Side-chain chemistry of a minibinder against a bacterial DUF1643 domain-containing protein

A protein surface that mixes charged, polar and nonpolar groups poses a problem of balance. A binder must cover the nonpolar parts closely, yet any charge that it strips of water needs a partner in return. The site considered here, on a bacterial DUF1643 domain-containing protein, is such a surface, with arginine, lysine, histidine and acidic residues lying among proline, leucine and tyrosine, mostly in loops.

The target sequence is: MNDLFPQEPLAILSEDRVYRYFLSRQWGISGKKIAFIGLNPSTADAENDDPTIRRCIAFAKAFGGTSLSMVNLFAHRATNPSELLIAKDPVGPDNDYWLEKTILSSDLVIAAWGNHGSLLDRNKLIENKYSNYLYALAITKQGMPGHPLYLRSEVTPVRYYSQNTTTQYSQKE

The starting design, a helical minibinder of 70 residues, is: MKEDEFFDMLFEMFMDFLKANGGDEEKAEDFADFLVDKGPESEFGDFTKKDLDEFADTLEKMWKEFIAKQ

All structures and changes in binding described here are computed predictions, not experimental observations.

In the starting model, the binder's first helix lies against target Arg54, Arg55 and the stretch from Leu151 to Ser153. Its second helix runs past target Lys141, Asn115 and Tyr150, and the following loop reaches target Pro51 and Arg54. Each round makes one or more substitutions in the best binder so far, called the reference, and is judged against it.

In round 1, Asp37Ala raises computed binding. The aspartate, in the second helix, rests against target Pro81 and hydrogen-bonds to target His116, whereas alanine keeps only the proline contact. A methyl group may suit that nonpolar ring better than a carboxylate whose hydrogen bond must repay the loss of water. Elsewhere, binder Phe7 and Leu10 gain contacts with target Leu149 and Tyr150, respectively. The variant becomes the reference.

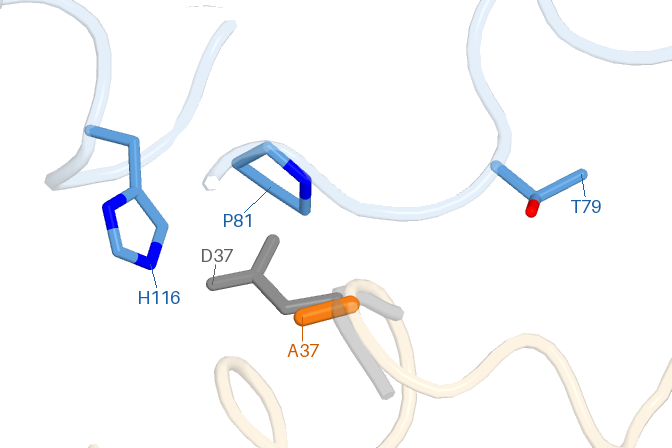
Asp37Ala beside target Thr79, Pro81 and His116, with the old side chain in gray, the new one in orange and the target residues in blue. Each close-up shows one of several predicted models, with close polar atoms joined by dashes; only those that persist from model to model count as bonds in the text.

Round 2, Leu35Ala, gives a poorer predicted binder. Both side chains touch target Tyr150 from the second helix, but alanine offers the ring less nonpolar surface, which probably accounts for the decline. Binder Asp33 also loses its hydrogen bond to target Asn115. The leucine stays.

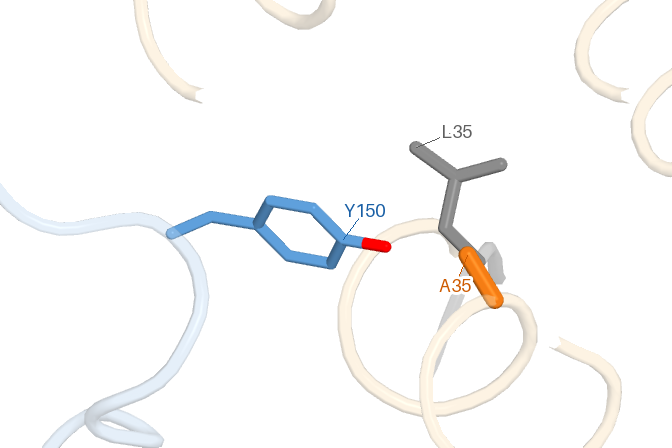
Leu35Ala beside target Tyr150.

With Asp4Glu/Glu25Lys/Leu35Lys in round 3, the modelled interaction gets far weaker. In the reference, binder Asp4 grazes target Arg55, Ala58 and Ser153, binder Glu25 lies against target Lys141, and binder Leu35 meets target Tyr150. The variant cannot be placed reliably and is dropped. One new lysine would face a like charge and the other would replace a nonpolar contact, but this round cannot apportion the blame.

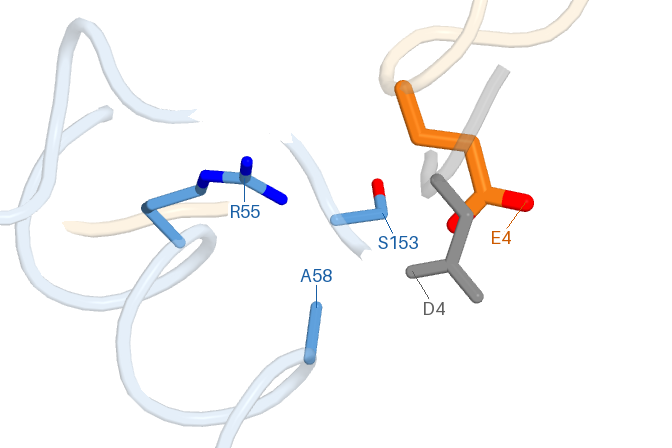
Asp4Glu with target Arg55, Ala58 and Ser153, the variant superimposed on the earlier design's pose.

Phe7Tyr, in round 4, sends computed binding sharply down. The phenylalanine projects from the first helix onto target Arg55 and Leu149, and with tyrosine the model finds no dependable binding arrangement. The added hydroxyl may lack either room or a hydrogen-bonding partner there. Phenylalanine is retained.

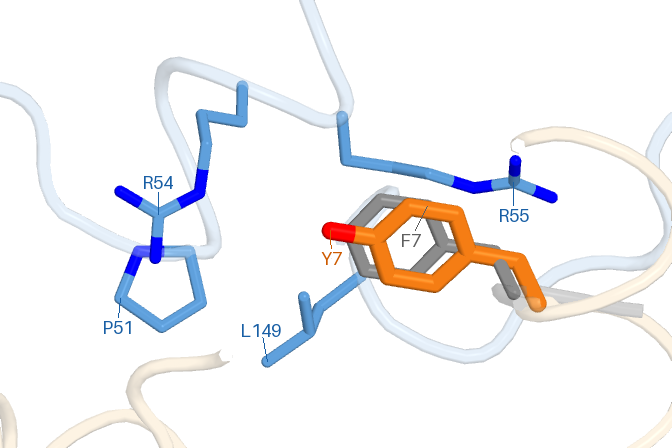
Phe7Tyr among target Pro51, Arg54, Arg55 and Leu149.

The round 5 variant, Glu25Gly/Glu29Asn/Leu35Ser, is predicted to bind much worse. Both glutamates of the second helix contact target Lys141 in the reference, and binder Glu29 also hydrogen-bonds to its backbone and touches target Thr140. The variant's position is uncertain. Lost negative charge, a helix-loosening glycine and a polar serine beside target Tyr150 could each contribute, and none is carried forward.

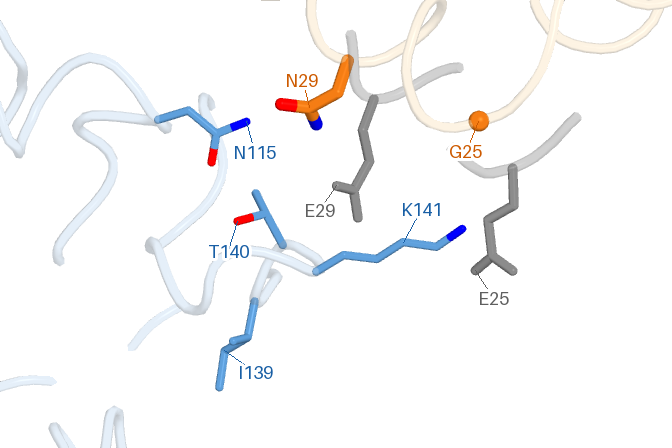
Glu29Asn and Glu25Gly, overlaid on the earlier design's pose, with target Asn115, Ile139, Thr140 and Lys141.

In round 6, Glu3Thr strengthens the modelled interaction. The glutamate, early in the first helix, forms a salt bridge with target Arg54, while threonine sits against target Arg55 and Ala58 instead. On the second helix, binder Glu26 gains a backbone hydrogen bond to target Lys141, and binder Asp30 a salt bridge to it, although the hydrogen bond from binder Asp33 to target Asn115 is lost. The shorter side chain may let the whole binder settle more favorably. This design is the new reference.

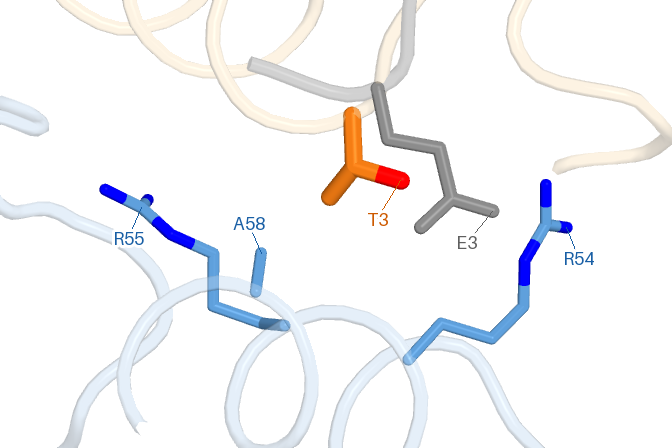
Glu3Thr with target Arg54, Arg55 and Ala58.

Round 7 tests Asp33Leu, which is a far poorer predicted binder. The aspartate lies on the second helix against target Asn115, and the leucine variant has no trustworthy placement. A bulky hydrocarbon is plausibly a poor neighbor for an amide that favors hydrogen-bonding partners. The reference is unchanged.

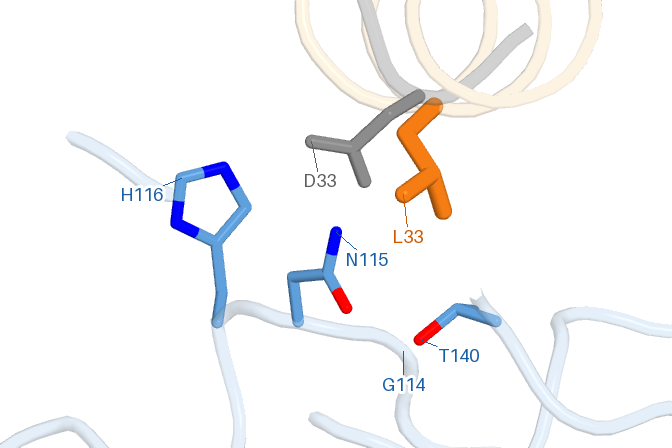
Asp33Leu near target Gly114, Asn115, His116 and Thr140.

Computed binding falls steeply with Asp4Glu/Met15Val/Phe47Asn in round 8. In the reference, Asp4 and Met15 of the binder's first helix touch target Ser153 and Tyr169, respectively, and Phe47 in its loop covers target Pro51 and Arg54. The new contacts cannot be read with confidence. Losing the aromatic ring is one plausible cause and valine's poor fit to helices another, but neither is isolated. The set is discarded.

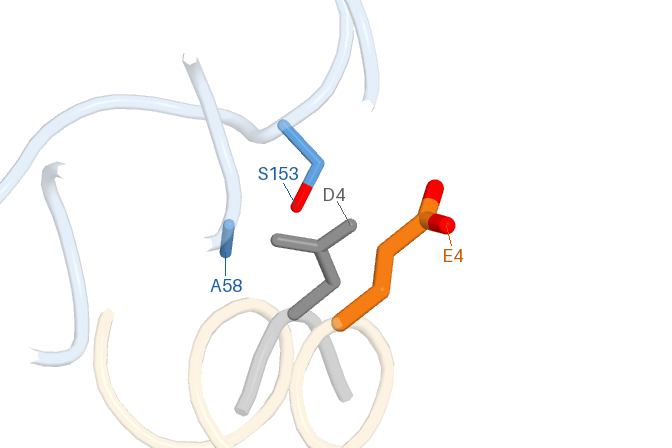
Asp4Glu with target Ala58 and Ser153.

Round 9 introduces Lys19Ser/Asp30Glu/Asp46Glu, and the modelled interaction becomes much weaker. Binder position 19 gives up a glancing contact with target Gln171, and binder position 46 still only brushes target Arg54. The clearer change is at binder position 30, where glutamate fails to keep the salt bridge to target Lys141 despite its identical charge. Side-chain length may matter there, though the accompanying substitutions prevent a firm conclusion. The reference stands.

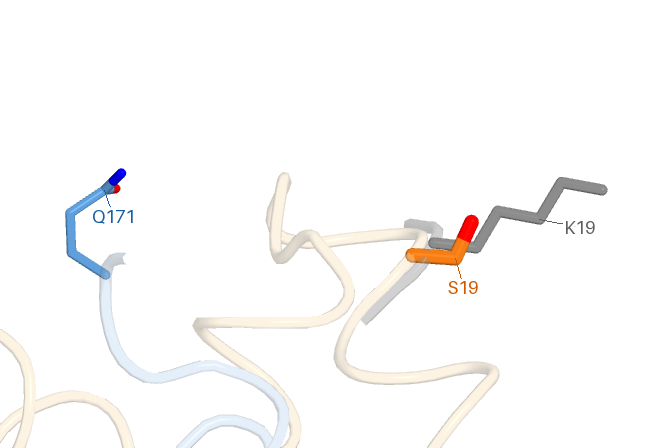
Lys19Ser beside target Gln171.

Phe47Tyr, in round 10, is predicted to bind worse. Either ring in this loop position lies against target Pro51 and Arg54, so the local contacts do not explain the result. Binder Thr3 loses target Arg55 and Ala58, and binder Glu26 loses its backbone hydrogen bond to target Lys141, which suggests a change in seating. The variant is set aside.

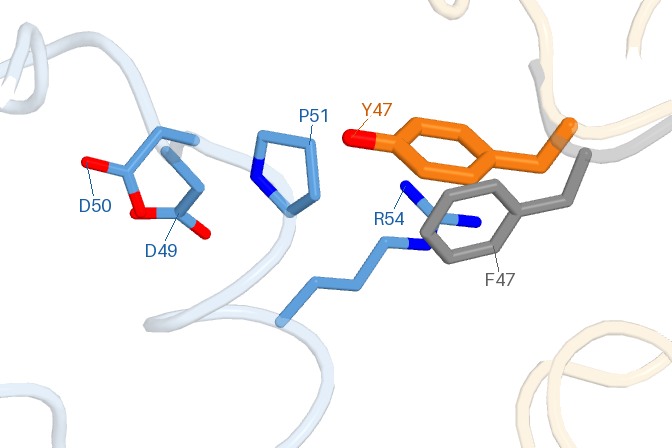
Phe47Tyr with target Asp49, Asp50, Pro51 and Arg54.

In round 11, Glu26Phe/Glu29Ser/Phe44Ile lowers computed binding greatly. The two binder glutamates make hydrogen bonds with target Lys141 in the reference, while Phe44 in the binder's loop rests on target Pro51. No reliable complex emerges for the variant, which is not kept. It removes both acidity near the lysine and a flat ring against the proline, and either loss could matter.

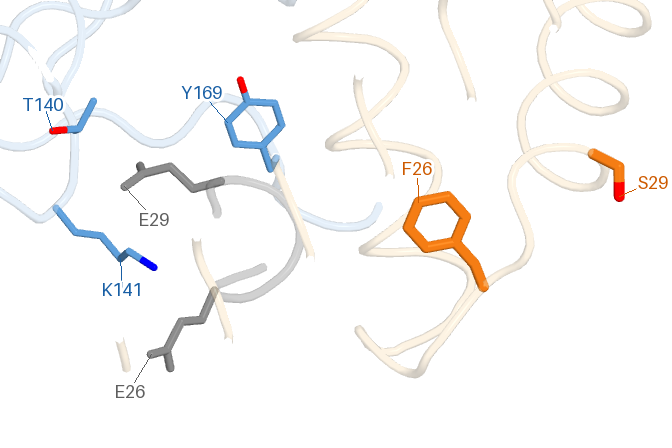
Glu29Ser and Glu26Phe, superimposed on the earlier design's pose, with target Thr140, Lys141 and Tyr169.

Leu35Lys alone, in round 12, makes a much poorer predicted binder. The leucine lies against target Tyr150, whereas the lysine variant has no well-defined position. This substitution would thus probably suffice to explain round 3. Together with the milder loss for alanine, it suggests that the position needs nonpolar bulk and tolerates shrinkage better than charge. Leucine again stays.

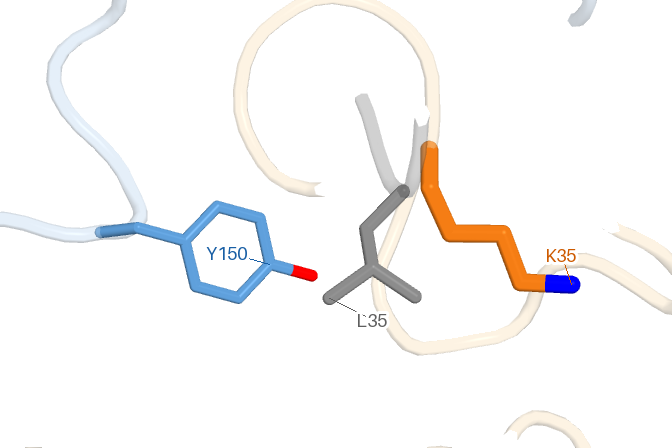
Leu35Lys, overlaid on the earlier design's pose, beside target Tyr150.

Round 13, Glu41Asp, weakens the modelled interaction severely. In the reference, this loop glutamate lies against target Pro51 and Leu149, but aspartate makes no lasting contact with the target. Binder Phe47 also parts from target Pro51. Since the charge is unchanged, the reach and packing surface of the extra methylene seem to be what count. Glutamate is kept.

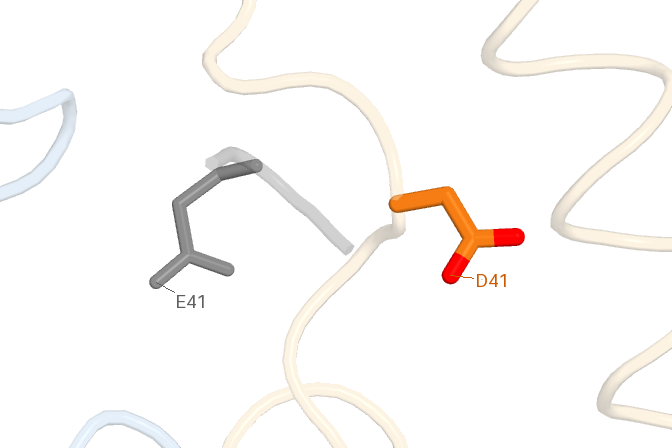
Glu41Asp, with the old binder superimposed on the new pose.

The round 14 combination, Phe11Tyr/Leu18Val/Phe47Tyr, is predicted to bind better. Tyr11, in the binder's first helix, keeps the contacts with target Tyr150, Leu151 and Arg152 but not Tyr169. Binder position 18 has no persistent target contact before or after, and binder Tyr47 remains on target Pro51 and Arg54. The binder shifts as a whole: its Asp4 gains a salt bridge to target Arg55, its Phe7 reaches target Arg54 and its Phe14 meets target Tyr150, while some contacts with target Lys141 lapse. Because Phe47Tyr alone is unfavorable, the gain presumably depends on one or both of its companions. All three pass into the new reference.

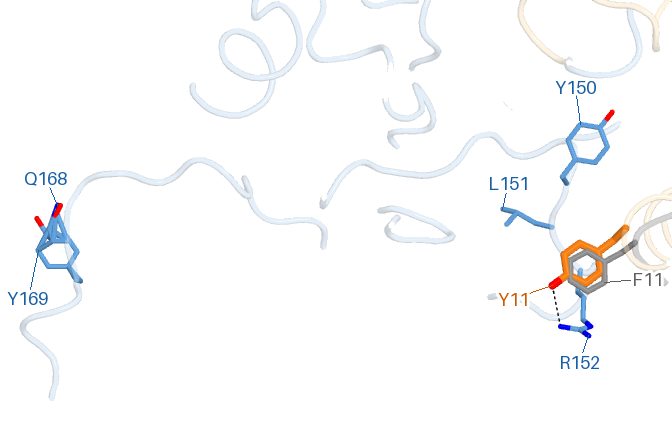
Phe11Tyr with target Tyr150, Leu151, Arg152, Gln168 and Tyr169.

With Glu29Lys in round 15, computed binding goes far down. The glutamate touches target Thr140 and hydrogen-bonds to the backbone of target Lys141, whereas lysine only skims target Ile139 and Lys141. Its ammonium group cannot accept a hydrogen bond and is probably repelled by the target lysine. The salt bridge from binder Asp4 to target Arg55 also disappears, and the substitution is rejected.

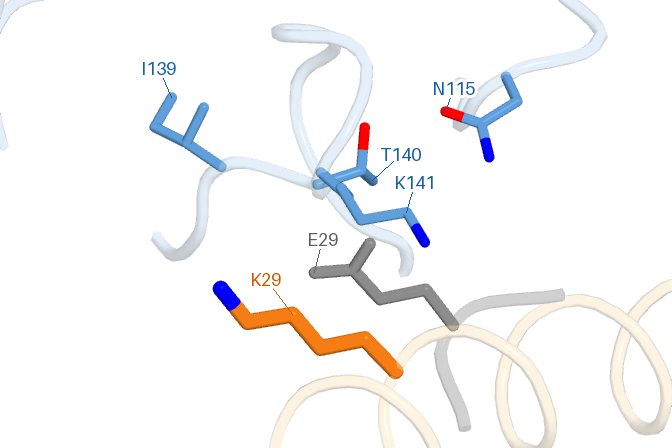
Glu29Lys near target Asn115, Ile139, Thr140 and Lys141.

Glu26Lys, in round 16, yields a far poorer predicted binder. Both side chains make only marginal contact with target Lys141 and Gln142, and binder Glu25 even gains a salt bridge to that lysine. The contacts therefore do not explain the loss, although longer-range repulsion between positive charges might. The reference keeps its glutamate.

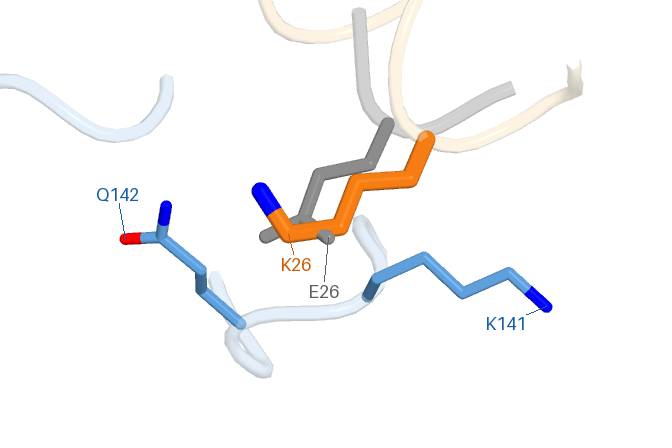
Glu26Lys beside target Lys141 and Gln142.

In round 17, Val36Leu makes the modelled interaction much weaker. Valine, in the second helix, touches target His147, and leucine reaches target Tyr150 as well. However, binder Glu41 loses its hydrogen bond to that tyrosine and its contact with target Leu149, and binder Asp33 loses a hydrogen bond to the backbone of target Asn115. The larger side chain appears to gain packing by displacing its neighbors, and valine is retained.

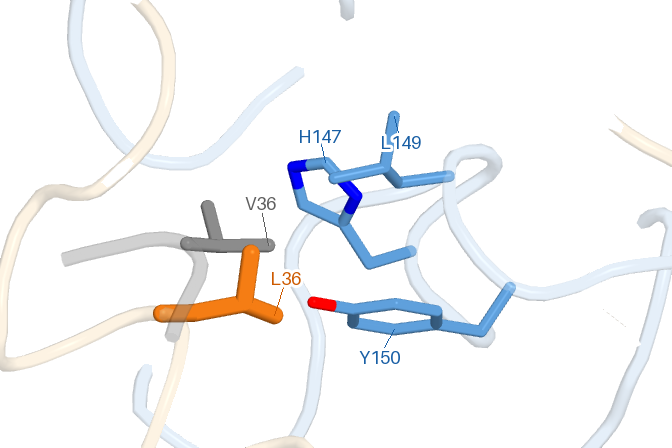
Val36Leu with target His147, Leu149 and Tyr150.

The best design overall is that of round 14. It carries Glu3Thr/Phe11Tyr/Leu18Val/Asp37Ala/Phe47Tyr, has a confidently modelled interface and is predicted to bind far better than the starting design.

Its sequence is: MKTDEFFDMLYEMFMDFVKANGGDEEKAEDFADFLVAKGPESEFGDYTKKDLDEFADTLEKMWKEFIAKQ

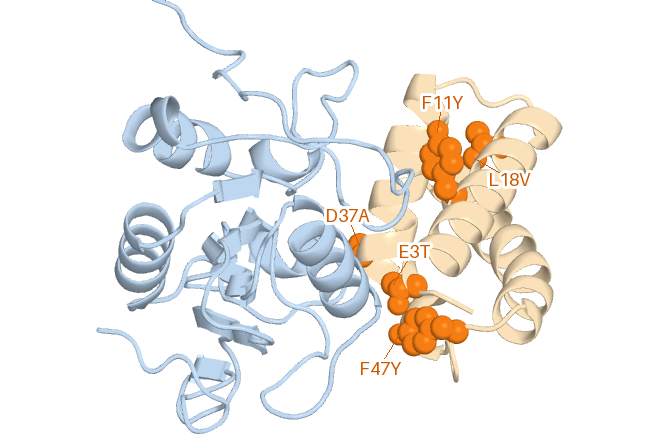
The whole final complex, with the target in pale blue, the binder in pale orange and the side chains that differ from the start as orange spheres.

The predictions favor a binder that surrounds target Tyr150 with nonpolar and aromatic side chains, here binder Leu10, Tyr11, Phe14, Ala32 and Leu35. Nearby, they prefer phenylalanine to tyrosine at binder position 7, valine to leucine at 36 and glutamate to aspartate at 41. Aromatic rings at binder positions 44 and 47 cover target Pro51, though neither ring is removed in isolation. Small, uncharged residues suit binder positions 3 and 37, facing target Ala58 and Pro81.

Around this center, the favored binder is acidic. Its Glu25, Glu26 and Glu29 lie near target Lys141, and its Asp33 meets target Asn115. Its Asp4, Asp8 and Glu12 pair with target Arg55, Ser153 and Arg152, respectively, although these pairings are not tested singly. The predictions argue against lysine at binder positions 26, 29 and 35, against leucine at 33 and against trimming 35 to alanine. They also discourage treating a conservative substitution as safe, since one hydroxyl or methylene at this interface can lower computed binding sharply.